# A Nanobody at the Helix-and-Loop Surface of a Kitasatospora Recombinase-Family Protein

Target, a recombinase family protein from unclassified Kitasatospora, possibly one domain of it: MQLANAASGWGSNSVTVASYVVSPGPGWPALQFSDCRAAAERHGWTVGREFTDYTPPGFERLDLGEQWRMTLRMAESGLLDGIVLHDLTTVTSDTQDYLTLVNWAADHCTFALVVNGGEYGRDHLIGRRPVTTTAVA

Starting binder, a nanobody: QVQLVESGGGLVQPGGSLRLSCAASGSISSIFSVGWYRQAPGEQRESVASMRSSGRTKYADSVKGRFTISRDNAKNTVALQMNSLKPEDTAVYYCHAFDLSSRGAADYWGQGTQVTVSS

A model of the two together, with the target as the first chain:
Amino acid sequence: MQLANAASGWGSNSVTVASYVVSPGPGWPALQFSDCRAAAERHGWTVGREFTDYTPPGFERLDLGEQWRMTLRMAESGLLDGIVLHDLTTVTSDTQDYLTLVNWAADHCTFALVVNGGEYGRDHLIGRRPVTTTAVA
Amino acid sequence: QVQLVESGGGLVQPGGSLRLSCAASGSISSIFSVGWYRQAPGEQRESVASMRSSGRTKYADSVKGRFTISRDNAKNTVALQMNSLKPEDTAVYYCHAFDLSSRGAADYWGQGTQVTVSS
Repeated sequence: MQLANAASGWGSNSVTVASYVVSPGPGWPALQFSDCRAAAERHGWTVGREFTDYTPPGFERLDLGEQWRMTLRMAESGLLDGIVLHDLTTVTSDTQDYLTLVNWAADHCTFALVVNGGEYGRDHLIGRRPVTTTAVA
Repeated sequence: QVQLVESGGGLVQPGGSLRLSCAASGSISSIFSVGWYRQAPGEQRESVASMRSSGRTKYADSVKGRFTISRDNAKNTVALQMNSLKPEDTAVYYCHAFDLSSRGAADYWGQGTQVTVSS
């Protein structure tokens, strides 16, 4: 079990996450990343990376964005402890997509906190909750 | 761990048809998504068609009604039937798979096959 305040020696003894946003426009999605940062702060987590993909107006995203796929790989590898995902519907199209993400997170001892989970609610946690000594979200 | 090999590219006249095939070395029935991308000279690679493990498909607007993605789980192949081809379809076409499972999150790409639509 990870303990956020354990003496890790890597410049942080807390949970470090990537945040991920599908940008609503071509510019940097600062408001959406601010929402992710606020969610991470509510859990005492540090945002170490911010990833975004953008689909121009009039185009449908046919597959997962390149930066989302990279975010998944970094969380899986342990370079980051987990993910803060701004909006679930930007990376899942149906229940089977959602269950695939859930199973993947569980299998790899990682997590995604979803700020806007749609039908699953706000601040919805996927995968294994990281353990901290304060244990208060 | 999954290897992808494309075939079926070539030179075709406008209005013609081609069928691209992608053979996979491992099972693709449980892979999160399989699909086809293309890249024309000087352009960014774009997704053309995708299929989830559920069978749900999506197509770029520029190819809807002309291209059909299909999967043969027994042969471990993914195909792209391309009809009513236009010069703007000229590109290198890549087979792509994204696994998201107990094996991990991983991209697999084929080597690409050239499609040229010219009279």

The site combines two loop stretches, Gly58 to Leu64 and Thr92 to Asp94, with neighbouring helices. It is chemically mixed: acidic at Asp63, Asp94 and Asp97, basic at Arg69 and Arg73, and nonpolar at Leu64, Leu72 and Trp104. The starting nanobody meets it with all three of its CDRs. Numbering is sequential along each chain, not an antibody scheme.

Every structure and every verdict here is computed; nothing has been measured at the bench. Each candidate is made from, and compared with, the running best, which at first is the starting binder.

## The nonpolar patch beneath CDR3 and CDR1

The first candidate carries one edit, F98N, in CDR3. Checked in silico, it looks like a binder downgrade, and a large one, so the starting binder stays. Binder Phe98 lies against target Leu64, Arg69 and Leu72. The model finds no reliable pose for Asn98, so its contacts cannot be read. A likely reason is that a small polar amide offers the two leucines less than an aromatic ring does.

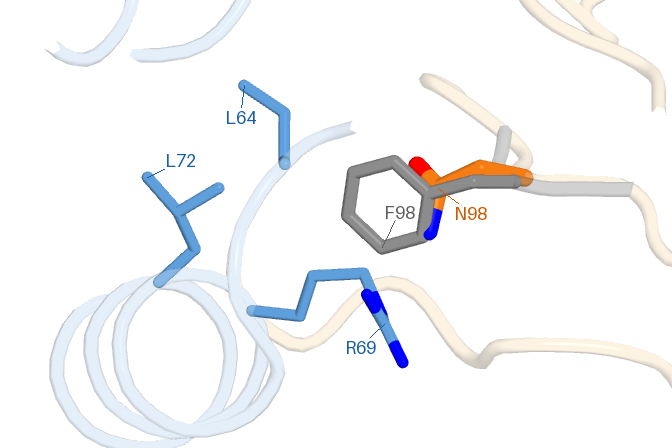
Binder edit F98N, old side chain in gray and new one in orange, with target Leu64, Arg69 and Leu72 in blue. The close-ups each come from a single predicted structure, whose polar contacts are dashed; the text follows the consensus of the predictions, so the two can differ.

The next candidate pairs F32M in CDR1 with Y59R in CDR2. Scoring against the target places it far below the running best, as a prediction, and neither edit is kept. Binder Phe32 rests on target Leu64, Asp97 and Thr100, while binder Tyr59 only grazes Leu62. No trustworthy pose emerges for the pair. Losing the aromatic ring at 32 may matter, but the edits are not separated.

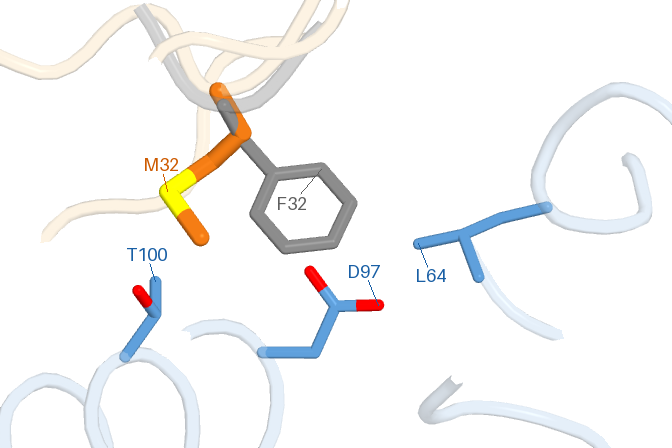
F32M laid onto the earlier pose, near target Leu64, Asp97 and Thr100.

Another candidate joins F98D to A105S, both in CDR3. It is predicted to engage the target far less strongly than the running best, which is unchanged. Binder Ala105 sits on target Leu72 and Arg73, and its backbone hydrogen-bonds to Glu76. The variant's own pose is too uncertain to interpret. A charged Asp98 would probably suit the leucines poorly; the share owed to Ser105 is unknown.

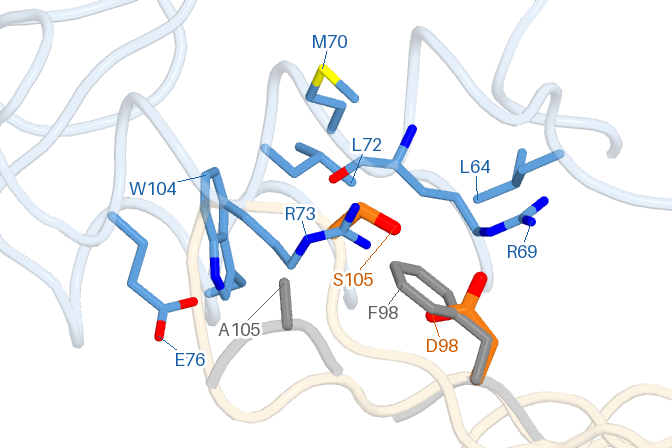
F98D and A105S laid onto the earlier pose, with target residues including Leu64, Leu72, Arg73 and Glu76.

F98Q comes next, together with D107W. In this candidate the modelled interaction with the target is greatly weakened, and both edits are dropped. Binder Asp107 forms salt bridges with target Arg69 and Arg73. Tryptophan has no charge with which to replace them, which plausibly adds to the cost of a polar residue at 98. The prediction gives no dependable placement for either new side chain.

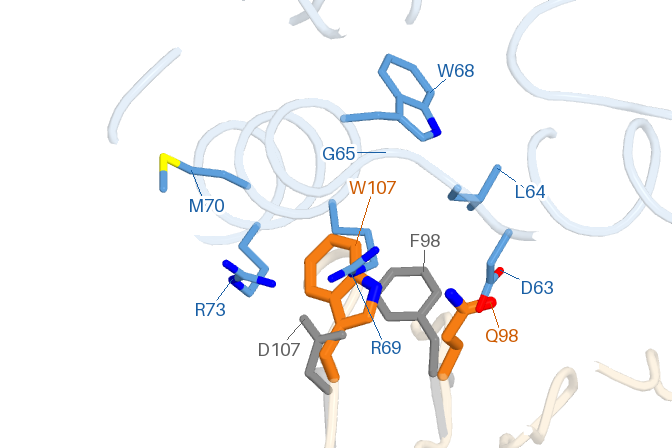
F98Q and D107W laid onto the earlier pose, with target residues including Leu64, Arg69 and Arg73.

A candidate with F98M and S101R keeps position 98 nonpolar. Relative to the running best, the pair is predicted to disfavor complex formation strongly, and it is not carried forward. Binder Ser101 contributes a backbone hydrogen bond to target His108. With the modelled pose unsettled, the contacts cannot say whether methionine is a poor stand-in for the ring or the bulky, charged Arg101 does the harm.

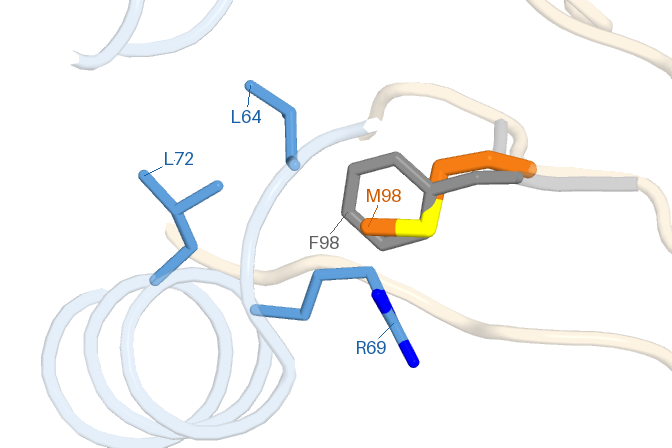
F98M laid onto the earlier pose, near target Leu64, Arg69 and Leu72.

## Where CDR2 meets the loops

S33G in CDR1 and K58P in CDR2 make up the next candidate. Checked in silico, it looks like a severe binder downgrade, and the running best stands. Binder Ser33 hydrogen-bonds to target Asp63; binder Lys58 lies on Leu62 and hydrogen-bonds to Ser93. Neither glycine nor proline has a polar side chain to renew those bonds, a plausible reason for the loss, though no firm pose is available to test it.

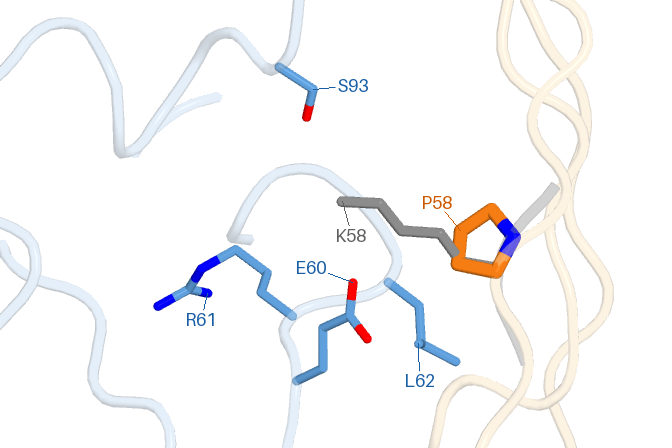
K58P laid onto the earlier pose, near target Glu60, Arg61, Leu62 and Ser93.

The following candidate combines S54T in CDR2 with G104R in CDR3. Scoring against the target puts it far below the running best, again by prediction, and it is set aside. Binder Ser54 lightly touches target Asp94 and Gln96, and binder Gly104 lightly touches Glu76, Trp104 and His108. Arginine is much larger than glycine and may crowd that spot, but the model commits to no pose.

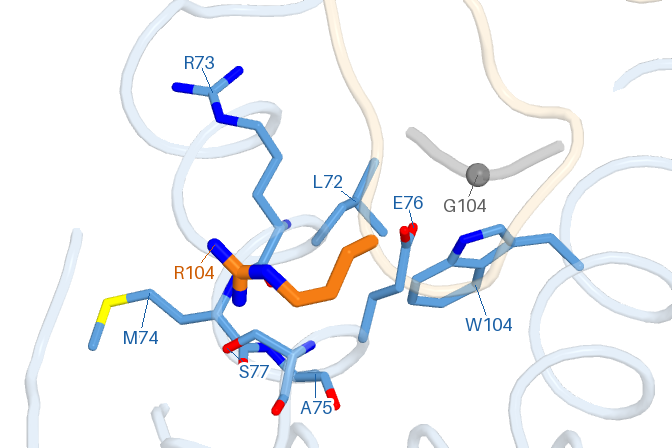
G104R laid onto the earlier pose, with target residues including Arg73, Glu76 and Trp104.

K58D then appears alone. This variant is predicted to engage the target more strongly than the running best did, by a plain margin, and becomes the new running best. Binder Asp58 still packs on target Leu62, but the hydrogen bond that Lys58 made to Ser93 is gone. The listed contacts therefore do not explain the gain.

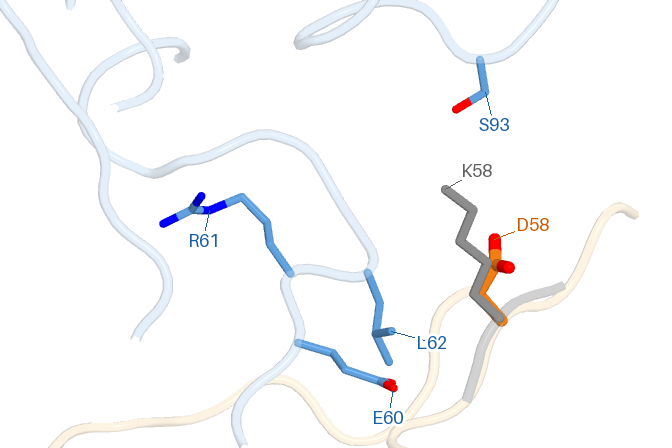
K58D beside target Glu60, Arg61, Leu62 and Ser93.

## The arginine between two aspartates

With Asp58 in place, a candidate adds R52K in CDR2 and S101T in CDR3. The predicted interaction is much weakened, so Arg52 and Ser101 remain. Lys52 keeps the salt bridges to target Asp63 and Asp97, and Thr101 touches the target only lightly, as Ser101 did. Around them, binder Ser47, Ser50 and Asp58 lose their contacts with target Leu62. Binder Asp58 also comes near target Asp63, and binder Arg56 near target Arg61; these like-charge pairings may contribute to the poor ranking.

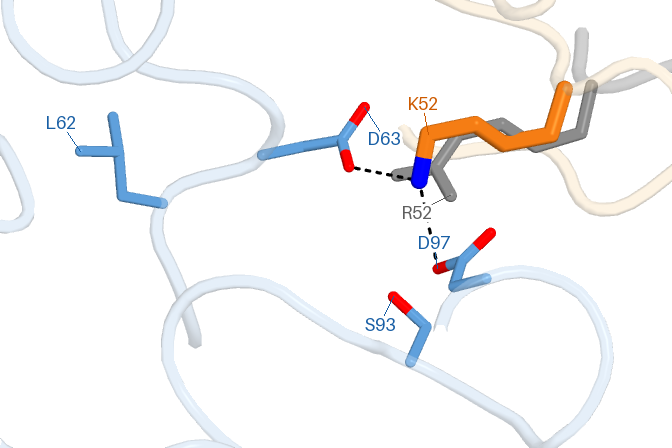
R52K near target Leu62, Asp63, Ser93 and Asp97.

R52L and F98Q form the next pair. Relative to the running best, they are predicted to disfavor complex formation by a wide margin, and neither is adopted. Leucine cannot form the salt bridges that binder Arg52 makes with target Asp63 and Asp97, and glutamine removes the ring at 98. Both losses probably count, but the structure is too poorly resolved to divide the blame.

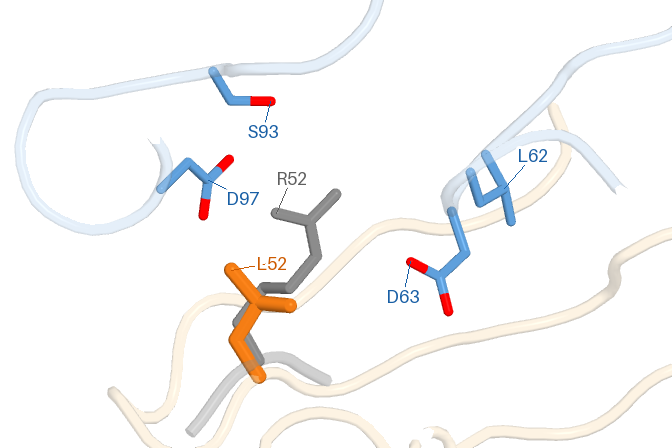
R52L laid onto the earlier pose, near target Leu62, Asp63, Ser93 and Asp97.

## The outer edge of CDR2

R56T is a single edit. Checked in silico, it looks like a wash, and the running best is retained. Its Arg56 merely brushes target Ser93 and Asp94. Thr56 hydrogen-bonds to Asp94, and binder Ser54 gains a bond to the same residue. These additions may simply offset what the arginine gave.

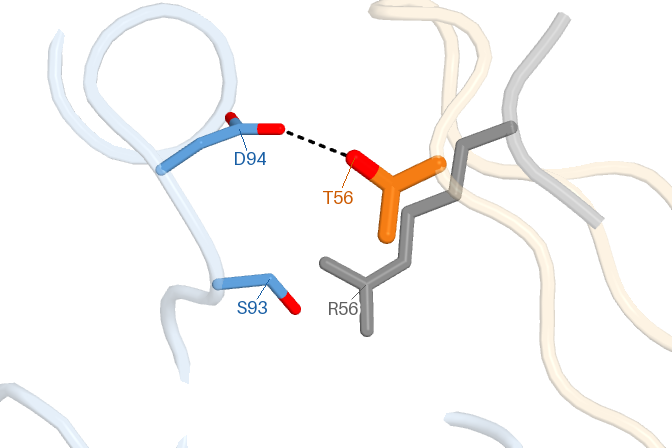
R56T beside target Ser93 and Asp94.

Two neighbouring edits follow, D58W and Y59R. Scoring against the target places the candidate far below the running best, on prediction, and Asp58 and Tyr59 stay. Binder Asp58 packs on target Leu62, while Tyr59 makes slight contact with Glu60 and Leu62. The bulk of tryptophan may be hard to fit here, but the edits come together and yield no pose worth reading.

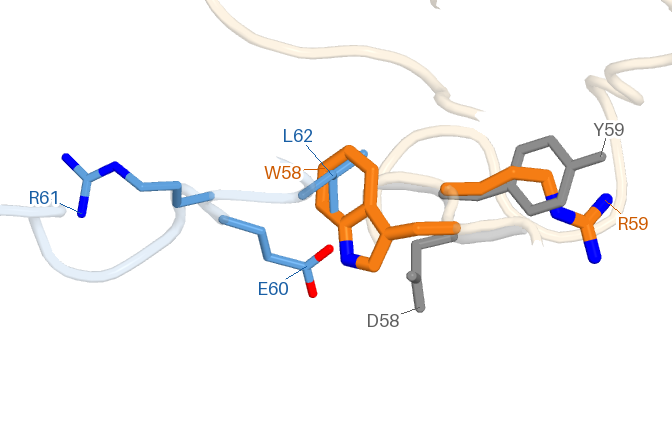
D58W and Y59R laid onto the earlier pose, near target Glu60, Arg61 and Leu62.

I31F in CDR1 and S53M in CDR2 are tried together. The variant is predicted to engage the target more strongly than the running best did, a plain improvement, and both edits are carried forward. Position 31 has no steady target contact before or after. Met53 now packs on target Gln96, where Ser53 had no lasting contact. Binder Arg52 gains a hydrogen bond to Ser93, and Ser54 one to Asp94. The added contacts fit the result, without showing which edit matters.

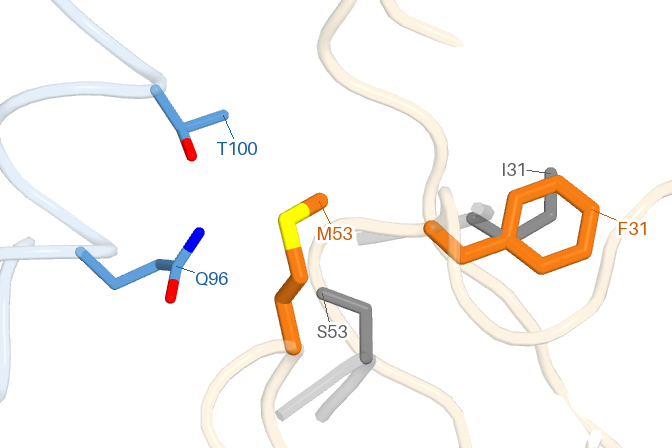
S53M and I31F, with target Gln96 and Thr100.

R56S and D58N come next, both in CDR2. The predicted interaction with the target is plainly strengthened, and this becomes the running best. Ser56 only skims target Ser93 and Asp94, but Asn58 packs on Asp63. Binder Ser50 now hydrogen-bonds to Asp63, and Arg52 to that residue's backbone. In exchange, Ser33 loses its bond to Asp63, and Ser47 and Ser50 lose theirs with Leu62. A neutral amide may sit beside an acid more easily than Asp58 did.

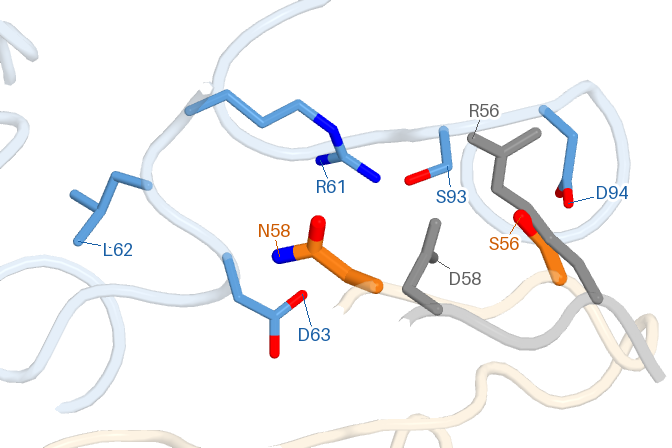
D58N and R56S near target Arg61, Leu62, Asp63, Ser93 and Asp94.

## The far end of CDR3, and CDR1 again

G104V and D107E both fall in CDR3. Relative to the running best, they are predicted to disfavor complex formation strongly, and are not kept. The modelled pose shifts: Glu107 retains a salt bridge with target Arg73 but not Arg69, and Val104 touches Arg49 and Gln67 instead of Glu76, Trp104 and His108. Glutamate keeps the charge but is longer, so size may matter here, at 104 as well as 107.

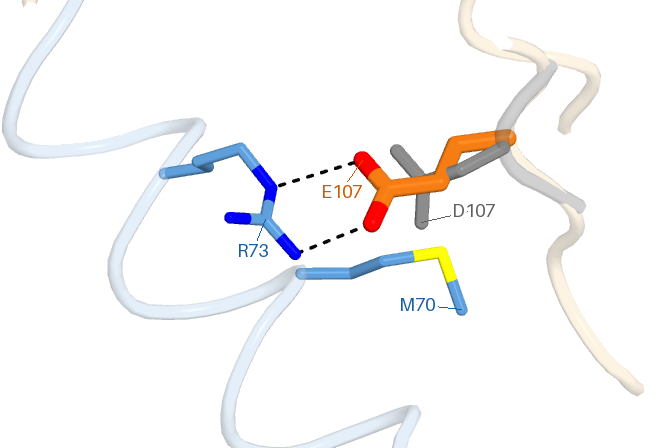
D107E near target Met70 and Arg73, with the old binder laid onto the new pose.

F32D in CDR1 is paired with R52N in CDR2. Checked in silico, the candidate looks like a marked binder downgrade, and Phe32 and Arg52 remain. The pair puts an acid where an aromatic ring met target Leu64 and Asp97, and removes the positive charge facing Asp63 and Asp97. Both changes plausibly hurt, though the model offers no secure pose.

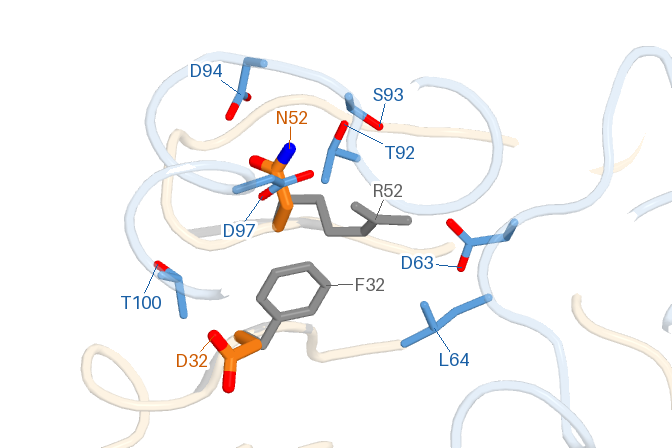
F32D and R52N laid onto the earlier pose, with target residues including Asp63, Leu64, Asp97 and Thr100.

The overall best is thus the candidate with R56S and D58N. Against the starting binder it carries I31F, S53M, R56S and K58N, and it is predicted to rank far above it.

Best design: QVQLVESGGGLVQPGGSLRLSCAASGSISSFFSVGWYRQAPGEQRESVASMRMSGSTNYADSVKGRFTISRDNAKNTVALQMNSLKPEDTAVYYCHAFDLSSRGAADYWGQGTQVTVSS

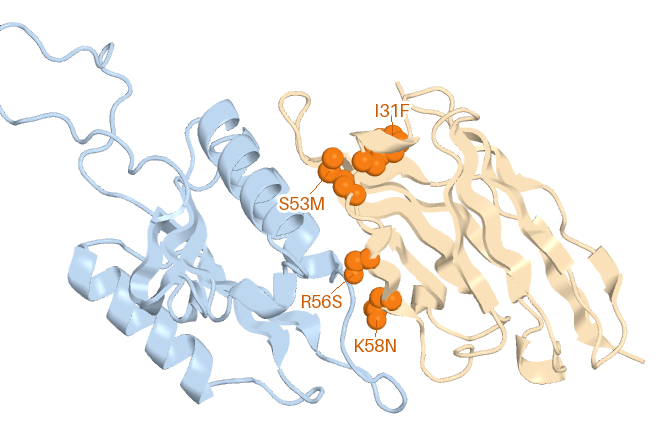
The whole complex, target in pale blue and binder in pale orange, with the side chains that differ from the start as orange spheres.

## What this target wants from a binder

The predictions favor an aromatic side chain at binder position 98, against target Leu64, Arg69 and Leu72. Asparagine fails there on its own; aspartate, glutamine and methionine fail in company. Phe32 looks similarly valuable beside Leu64 and Thr100, though both of its replacements were tested with partners.

Arginine is favored at 52, between target Asp63 and Asp97. Lysine keeps those salt bridges yet still ranks far lower, in a pair, so charge alone may not suffice. Asp107 answers target Arg69 and Arg73, and neither tryptophan nor the longer glutamate, each tested with another edit, does as well.

The rim of CDR2 is more adaptable. Position 58 favors aspartate over lysine, and asparagine does well alongside Ser56; proline and tryptophan are best avoided, with the caution that each had a partner. Position 56 does not need arginine. Methionine at 53 looks useful against Gln96, though it arrived with Phe31. Glycine at 104 is the safer choice, since arginine and valine both appear in poorly ranked pairs.